# Antibody Fv designs against a DUF3194 domain-containing protein from Methanobacteriaceae

Target: MKKLKSLNQEELDEISDFLSSTAIDYILSKVSSKELLDIDVNIEISYKTELDVDMSIALDFDEFSSCNNELINQTIDISLSALDSFLDSYRE

Starting Fv, numbered sequentially along each chain: VH: QVQLQQSGAELVKPGASVKISCKASGYTFTNYYANWVKQRPGKGLEWIGQISPKYGTTNYNGKFKGKATLTADKSSSTAYMQFSSLTSEDSAVYFCARVPYSTTANGIYWGQGTTLTVSS VL: DIQMTQTTSSLSASLGDRVSISCRASQDILQALNWYQQKPDGTVKLLIHYADSLHSGVPSRFSGSGFGTDYSLTITNLEQEDIATYFCQQPLYLPATFGAGTKLEIK

The two are predicted to dock like this:
């Protein structure tokens, strides 16, 4: 695996947008927008010796459901998996 | 209404360069990637790459790296794809597509396609 | 690169039929699977995203399913306008890759 190049703030902003957009689009593809009251995606990016991304998601539904946690986990999994592939353009 | 209007058909000679345009309307151009796809008769679809007009960043399929160059003009809401050193294998229909800043396909719209013919 | 395989290159069916089109990925794509319709005039439109989510304006007789590596597109109550070629695509792991397509004809 090639190392990430040095990232500027604009590139970090793009990574943040990519993750939040992926998360929101996935959630909206799996639930009705009328049932979902709020989506809060928090992304913390730390770039010291390596890129470290921490992603947390909170959903607020009109109806209560235990599958809420499963949806959040699936959303994080797919977003971070997509990021790995997306970052290939920044390795070299 | 989302619309992607591509430039007209091109007939070019081997070794030449060509630049295909994709003019966007009905949405905020800088909020989406512009993607490019190649379709040869009987060969299916190949992803060429994408450009973010907002960030100016590109991502290329390695197969097309060095062959295709993607650019975008925010002031005209137009994405461009330039090919160099054309060969007969570059004869195809080329599509642009609007793609959200995400891996999801929600909100993907395609242009009408541009036929490129490289005549030897 | 992830290979997307549509083993059926063409299907022939009657109006009102139910058909299913298969697509297999060479590795798990986490349901990140799109279905596109290409009409004979070349027009391409999105039908399904994330394996089973219907795109806005697409008739409900279209549906998608699958997980892991195996996916399908189902069309019920076939209509004349459904004559097209159907492509699957994974956009998750770049480069994005497409299946070879399945051409649907009405006999």
């Amino acid at each position: 695996m090639k190392k990430l190049k040095s990232l500027n703030q604009e590139e970090l902003d793009e990574i943040s947008d990519f993750l939040s957009s992926t998360a929101i689009d996935y959630i909206l593809s799996k639930v009705s927008s009328k049932e979902l009251l709020d989506i809060d995606v928090n992304i913390e990016i730390s770039y010291k010796t390596e890129l470290d991304v921490d992603m947390s998601i909170a959903l607020d539904f009109d109806e209560f459901s235990s599958c809420n946690n499963e949806l959040i986990n699936q959303t994080i999994d797919i977003s971070l998996s997509a990021l790995d592939s997306f970052l290939d353009s920044y390795r070299e | 209404q989302v619309q992607l209007q591509q430039s007209g058909a091109e007939l070019v000679k081997p070794g030449a360069s060509v630049k295909i345009s994709c003019k966007a309307s009905g949405y905020t151009f800088t909020n989406y990637y512009a993607n490019w796809v190649k379709q040869r008769p009987g060969k299916g679809l190949e992803w060429i790459g994408q450009i973010s007009p907002k960030y100016g960043t590109t991502n290329y399929n390695g197969k097309f790296k060095g062959k295709a160059t993607l650019t975008a003009d925010k002031s005209s809401s137009t994405a461009y794809m330039q090919f160099s050193s054309l060969t007969s294998e570059d004869s195809a229909v080329y599509f642009c597509a609007r793609v959200p800043y995400s891996t999801t396909a929600n909100g993907i719209y395609w242009g009408q396609g541009t036929t490129l013919t490289v005549s030897s | 690169d992830i290979q997307m395989t549509q083993t059926t290159s063409s299907l022939s069916a009657s109006l009102g039929d139910r058909v299913s089109i298969s697509c297999r990925a060479s590795q798990d794509i986490l349901q990140a699977l799109n279905w596109y319709q290409q009409k004979p005039d070349g027009t391409v439109k999105l039908l399904i995203h994330y394996a089973d989510s219907l795109h806005s304006g697409v008739p409900s007789r279209f549906s998608g399913s699958g997980f892991g590596t195996d996916y399908s597109l189902t069309i019920t109550n076939l209509e004349q306008e459904d004559i097209a070629t159907y492509f699957c695509q994974q956009p998750l792991y770049l480069p994005a890759t497409f299946g070879a397509g399945t051409k649907l004809e009405i006999k």

None of these antibodies has been made or assayed, so all structures and effects on binding are predictions.

## Heavy N59D, light Y50F

What do heavy N59D and light Y50F do to the starting design?

Prediction: They greatly impair modelled binding, leaving no reliable pose. Heavy N59 in CDR-H2 rests against target S89, and light Y50 in CDR-L2 lies on target Y26, S29 and I78. Added charge near an acidic target could be responsible, as could the missing hydroxyl.

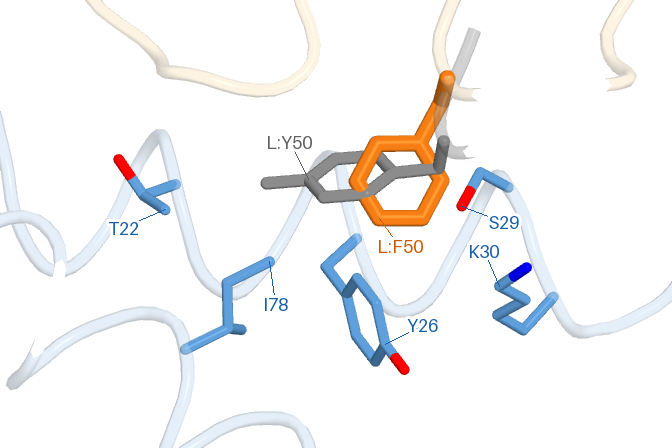
Light Y50F near target Y26, S29, K30 and I78, with the old side chain gray, the new one orange and the target's residues blue. Throughout, dashed lines are the polar contacts of just the one model drawn; the text counts only contacts that most of the models share.

## Heavy Y55D, light Y93M

How does the mutant with heavy Y55D and light Y93M compare?

Prediction: It ranks far lower and cannot be placed with confidence. Heavy Y55 in CDR-H2 covers target D13 and E14 and hydrogen-bonds to D17, so aspartate may be repelled there. Light Y93 in CDR-L3 also gives up the ring that meets target S81 and S85.

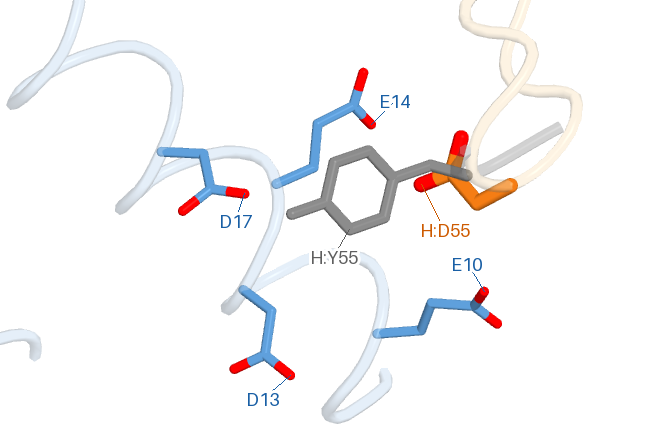
Heavy Y55D, laid onto the earlier pose, near target D13, E14 and D17.

## Heavy Y55F, light Y93F

What happens with heavy Y55F and light Y93F?

Prediction: The mutant is inferior by the score, with an uncertain pose. Both rings survive, suggesting that at least one hydroxyl matters, perhaps that of heavy Y55, which can hydrogen-bond to target D17.

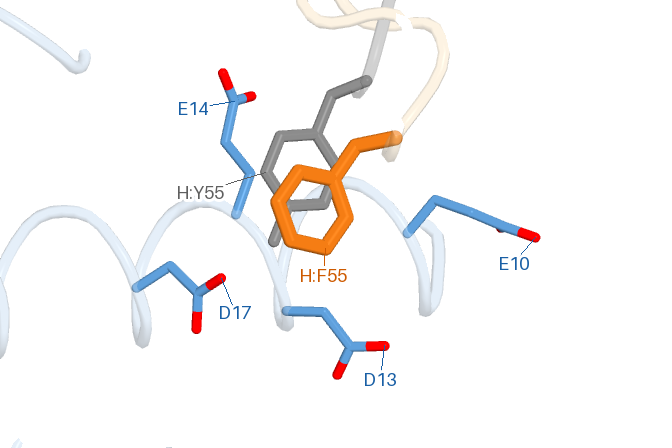
Heavy Y55F beside target D13, E14 and D17.

## Heavy Y55S/S102M, light Y93R/L94Q

What is the effect of heavy Y55S/S102M with light Y93R/L94Q?

Prediction: The mutant is much less likely to bind, by the model, and has no dependable pose. Both tyrosine rings go, and methionine cannot reproduce the side-chain hydrogen bonding of heavy S102, in CDR-H3, to target D25. Light L94, whose backbone bonds to target S85, changes too, so the cause is unresolved.

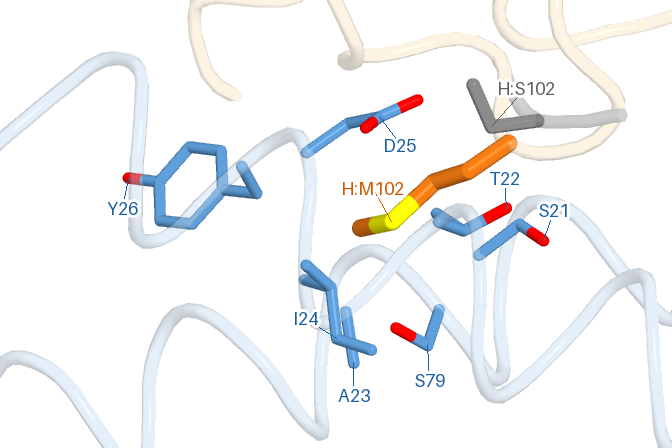
Heavy S102M, overlaid on the earlier pose, near target S21, T22 and D25.

## Heavy Y33F/Y101R

How does heavy Y33F/Y101R fare?

Prediction: It is predicted to improve binding and becomes the best design so far. In CDR-H1, F33 trades a hydrogen bond to target E14 for packing against E14, F18 and F86. In CDR-H3, R101 keeps the backbone bond to target S21 and adds salt bridges to E14 and D17. Aromatic packing and complementary charge could both contribute.

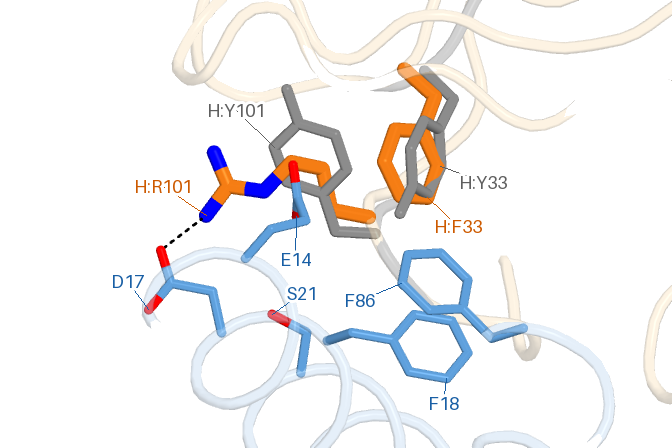
Heavy Y33F/Y101R with target E14, D17, F18, S21 and F86.

## Heavy Y55T/T58V/T103F, light L94F

What follows from adding heavy Y55T/T58V/T103F and light L94F?

Prediction: This mutant ranks lower than the best design so far. Heavy T55 hydrogen-bonds to target E14 but no longer reaches D13 or D17, and heavy R101 loses its bridge to D17. Heavy F103 gains packing on target I78 but drops the backbone bond to T22. Heavy V58 stays peripheral, while light F94 adds packing on target S85. The lost polar contacts may outweigh the gains.

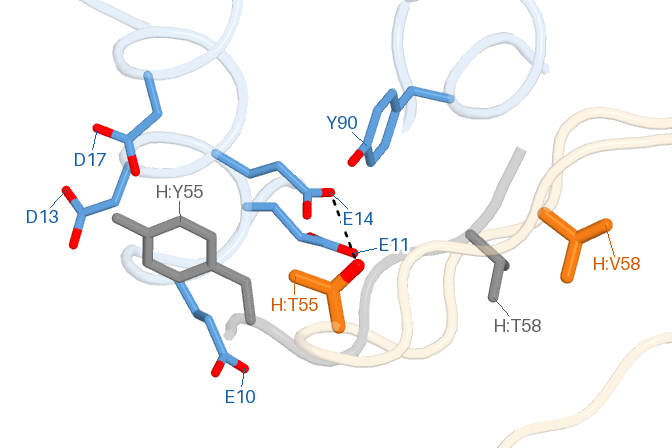
Heavy Y55T/T58V near target E10, E14, D17 and Y90.

## Heavy F33V/Y55F/R101F, light L92F

Where do heavy F33V/Y55F/R101F and light L92F leave the design?

Prediction: They are predicted to be strongly deleterious, and no convincing complex emerges. The heavy chain loses the ring against target F18 and F86, along with the hydroxyl and positive charge facing D17. Light L92 in CDR-L3, which sits on target I78 and A82, also grows bulkier. Any of these could contribute.

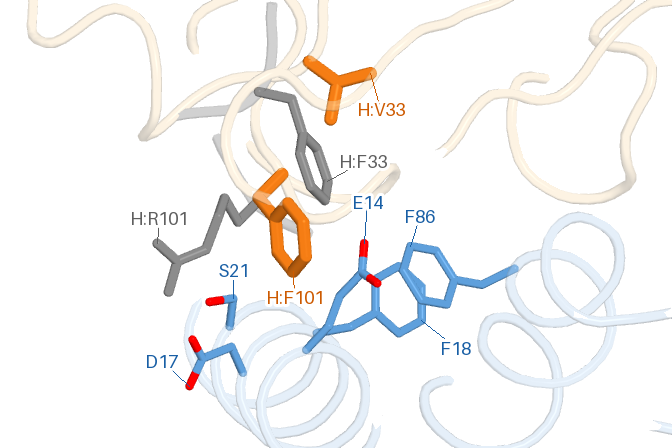
Heavy F33V/R101F near target E14, D17, F18 and F86.

## Heavy Y55A, light D52Q

What about heavy Y55A with light D52Q?

Prediction: The mutant is far inferior by the score and lacks a trustworthy pose. Alanine removes the ring spanning target E10 to D17. Light D52 in CDR-L2 only grazes target K30 in this background, but its charge may still help.

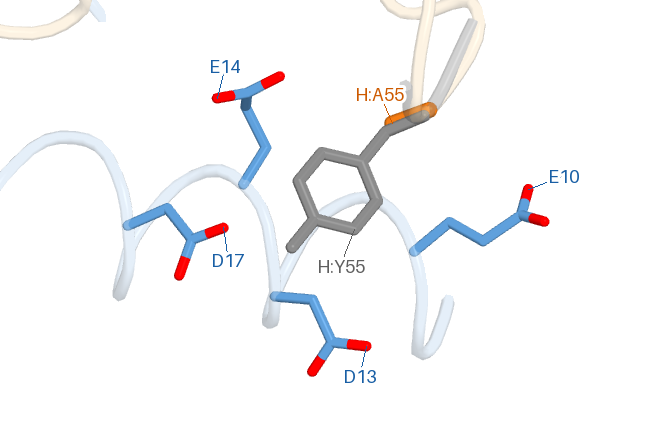
Heavy Y55A, superimposed on the earlier pose, near target E10, D13, E14 and D17.

## Heavy R101Q, light A32V

How do heavy R101Q and light A32V affect the design?

Prediction: Together they are predicted to be beneficial, and both are carried forward. Heavy Q101 gives up the salt bridges to target E14 and D17, so these appear dispensable, but keeps the backbone bond to S21. In CDR-L1, V32 packs against target I78, which alanine scarcely reached. Light L30 and Y50 gain hydrogen bonds to target Q74 and D25, respectively. A closer light-chain fit may explain the gain.

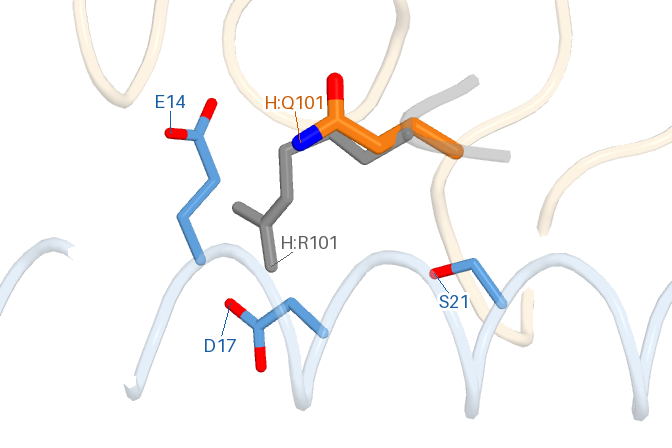
Heavy R101Q beside target E14, D17 and S21.

## Light L30S/Y93N

What does light L30S/Y93N do?

Prediction: It sharply impairs predicted binding, and the pose becomes uncertain. Light L30 lies against target D77 and I78, and light Y93 against S81. Smaller, polar replacements probably leave this helix poorly covered.

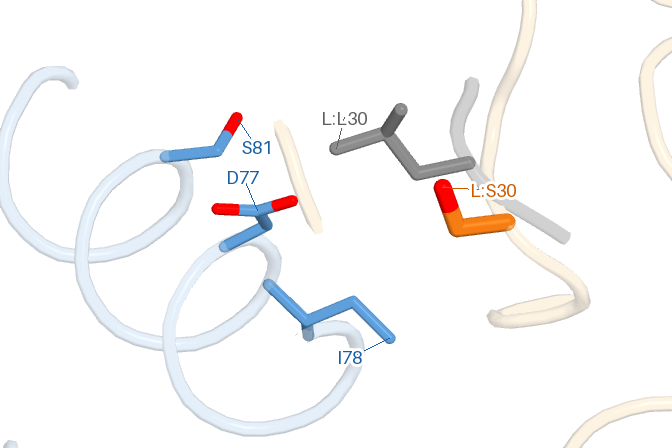
Light L30S near target D77, I78 and S81.

## Heavy Y55F, light Y50R/S53D/Y93P

How does heavy Y55F perform alongside light Y50R/S53D/Y93P?

Prediction: The mutant ranks much lower, without a credible pose. The tyrosine hydroxyls available to target D17 and D25 disappear, as does the light Y50 ring against Y26. Light S53, which hydrogen-bonds to target S29 and K30, becomes charged, and proline may distort CDR-L3.

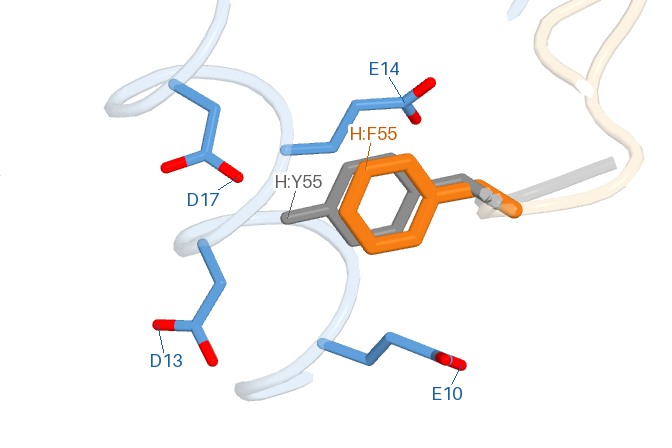
Heavy Y55F, laid onto the earlier pose, near target E10, E14 and D17.

## Heavy Y55A/P100M

What is the result of heavy Y55A/P100M?

Prediction: The mutant is less likely to bind, by the model. A55 merely brushes target E14, losing the packing on E10 and the hydrogen bond to D17. M100 in CDR-H3 meets target D25 more fully than proline does, but apparently cannot compensate.

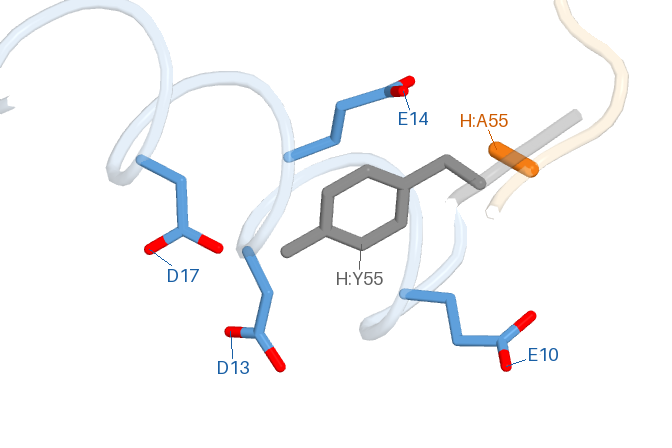
Heavy Y55A beside target E10, E14 and D17.

## Heavy Y55R/T103V/A105R, light D52Q

What comes of heavy Y55R/T103V/A105R with light D52Q?

Prediction: Modelled binding is severely impaired, with no settled pose. Arginine might seem suited to both heavy 55, near target E14 and D17, and heavy 105, near D25, but shape may matter more than charge. Heavy T103, here against target I24, also loses its hydroxyl, and light Q52 cannot keep the salt bridge to target K30.

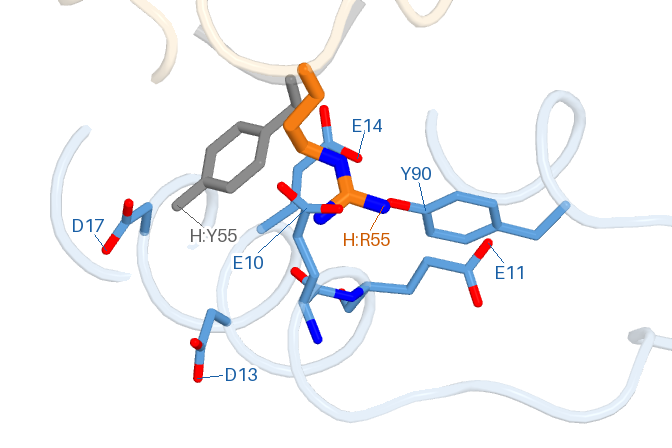
Heavy Y55R, overlaid on the earlier pose, near target E10, E14 and D17.

## Heavy F33L/S102Q, light S53E/Y93T

How does the model rate heavy F33L/S102Q with light S53E/Y93T?

Prediction: It ranks the mutant far lower and finds no reliable placement. Rings are lost against target F18 and F86 on the heavy side and S81 on the light side. Longer side chains also replace the serines near target S21 and S29, possibly crowding the helix.

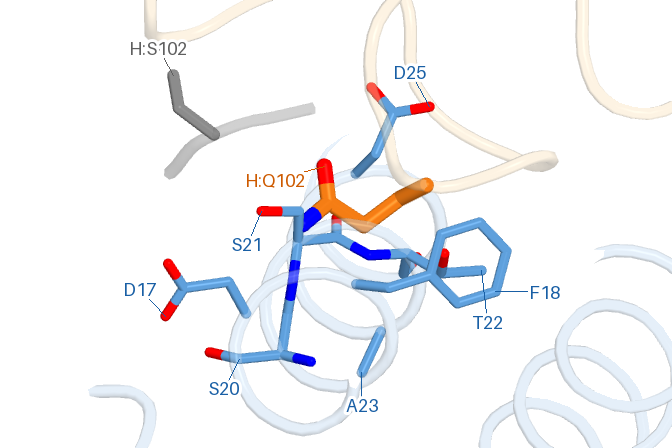
Heavy S102Q, superimposed on the earlier pose, near target S21, T22 and D25.

## Light S53R/Y93K

What happens with light S53R/Y93K?

Prediction: The pair is predicted to be highly deleterious, leaving the pose in doubt. Light R53 puts a long, positive side chain beside target K30, where serine made a hydrogen bond. Light K93 removes the ring against target S81. The target's overall acidity does not seem to make positive charge welcome everywhere.

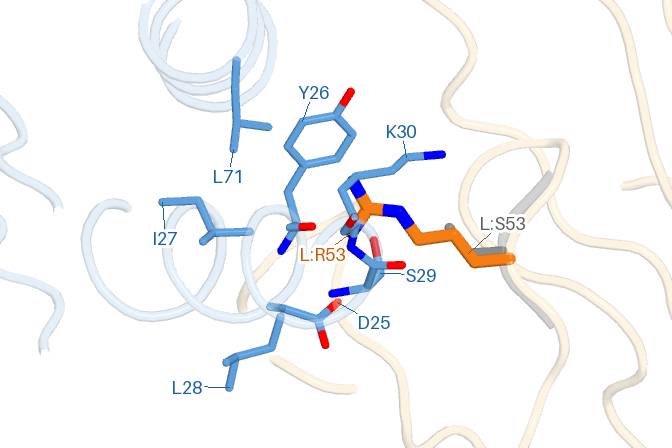
Light S53R, laid onto the earlier pose, near target Y26, S29 and K30.

## Heavy S52N/K54G/T104G, light Q31M

What do heavy S52N/K54G/T104G and light Q31M bring?

Prediction: The mutant is superior by the score and becomes the best design so far. In CDR-H2, N52 hydrogen-bonds to target E14, which serine hardly reached, while G54 gives up a salt bridge to D17. Heavy G104 only skims target D25, and light M31 has no lasting contact. Heavy Y55 gains packing on target D13, and heavy S102 on S21 and T22, although heavy Q101 and light Y50 lose their hydrogen bonds to S21 and D25. The glycines may let the loops settle closer, but no replacement can be credited alone.

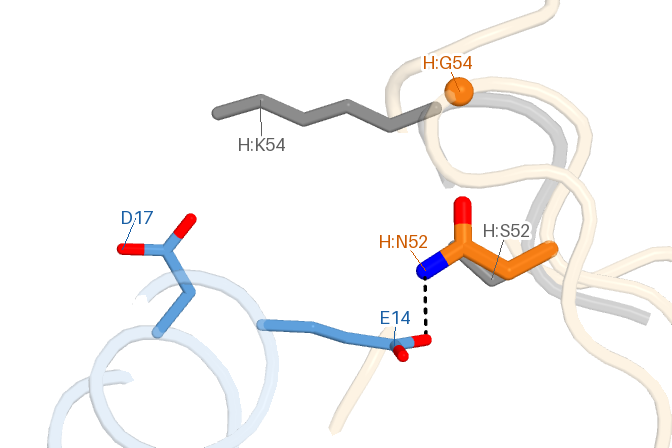
Heavy S52N/K54G beside target E14 and D17.

## Heavy T57E, light L94E

How do heavy T57E and light L94E compare?

Prediction: The mutant is far less likely to bind, by the model, and has no clear pose. Heavy T57 in CDR-H2 hydrogen-bonds to target E14 and rests on Y90, while light L94 lies against target S85. Glutamates here probably meet repulsion, particularly from E14.

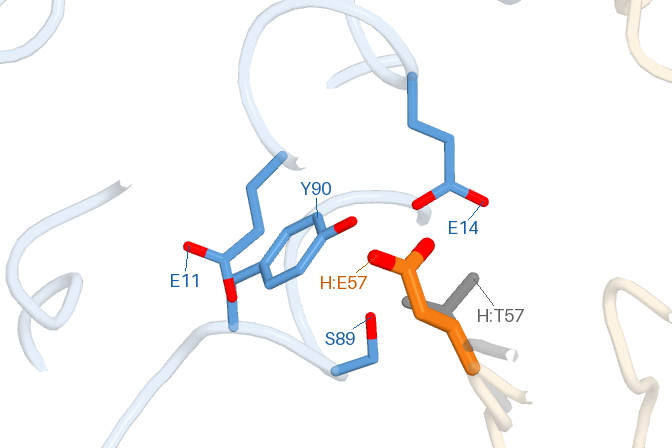
Heavy T57E, overlaid on the earlier pose, near target E11, E14 and Y90.

## What the target wants from a binder

The best design overall carries heavy Y33F/S52N/K54G/Y101Q/T104G and light Q31M/A32V. It ranks far higher than the start, and its interface is predicted with confidence.

Final sequence: VH: QVQLQQSGAELVKPGASVKISCKASGYTFTNYFANWVKQRPGKGLEWIGQINPGYGTTNYNGKFKGKATLTADKSSSTAYMQFSSLTSEDSAVYFCARVPQSTGANGIYWGQGTTLTVSS VL: DIQMTQTTSSLSASLGDRVSISCRASQDILMVLNWYQQKPDGTVKLLIHYADSLHSGVPSRFSGSGFGTDYSLTITNLEQEDIATYFCQQPLYLPATFGAGTKLEIK

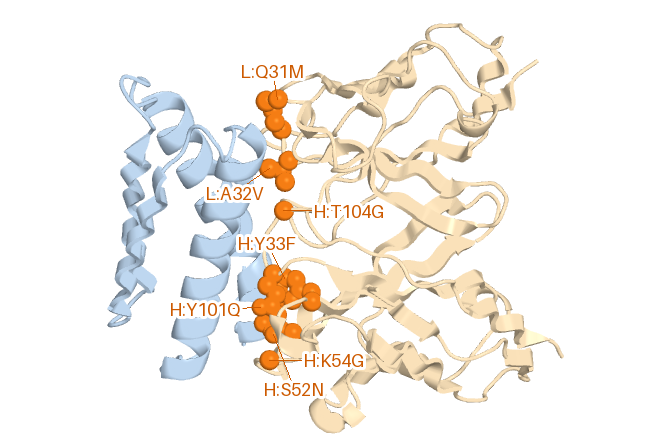
The final complex, with the target pale blue, the binder pale orange and side chains that differ from the start as orange spheres.

Along the target's acidic E10 to D25 stretch, the predictions favor neutral hydrogen-bond donors: heavy N52 and T57 for E14, Y55 for D17, and S102 for D25. The heavy T103 backbone also bonds to target T22. Salt bridges from heavy 54 and 101 appear unnecessary.

Nonpolar side chains suit the target's hydrophobic spots, with heavy F33 on F86 and light L30, V32 and L92 around I78. Light Y93 and L94 cover target S81 and S85. Near target Y26, S29 and K30, the favored designs keep the light Y50 ring, the small polar S53 and the acidic D52.

The predictions argue against replacing heavy Y55 or light Y93, since every such mutant ranks lower, though neither is ever changed alone. With the same caution, they disfavor acidic replacements at heavy 55, 57 and 59, charge at light 53, and longer side chains at heavy 102.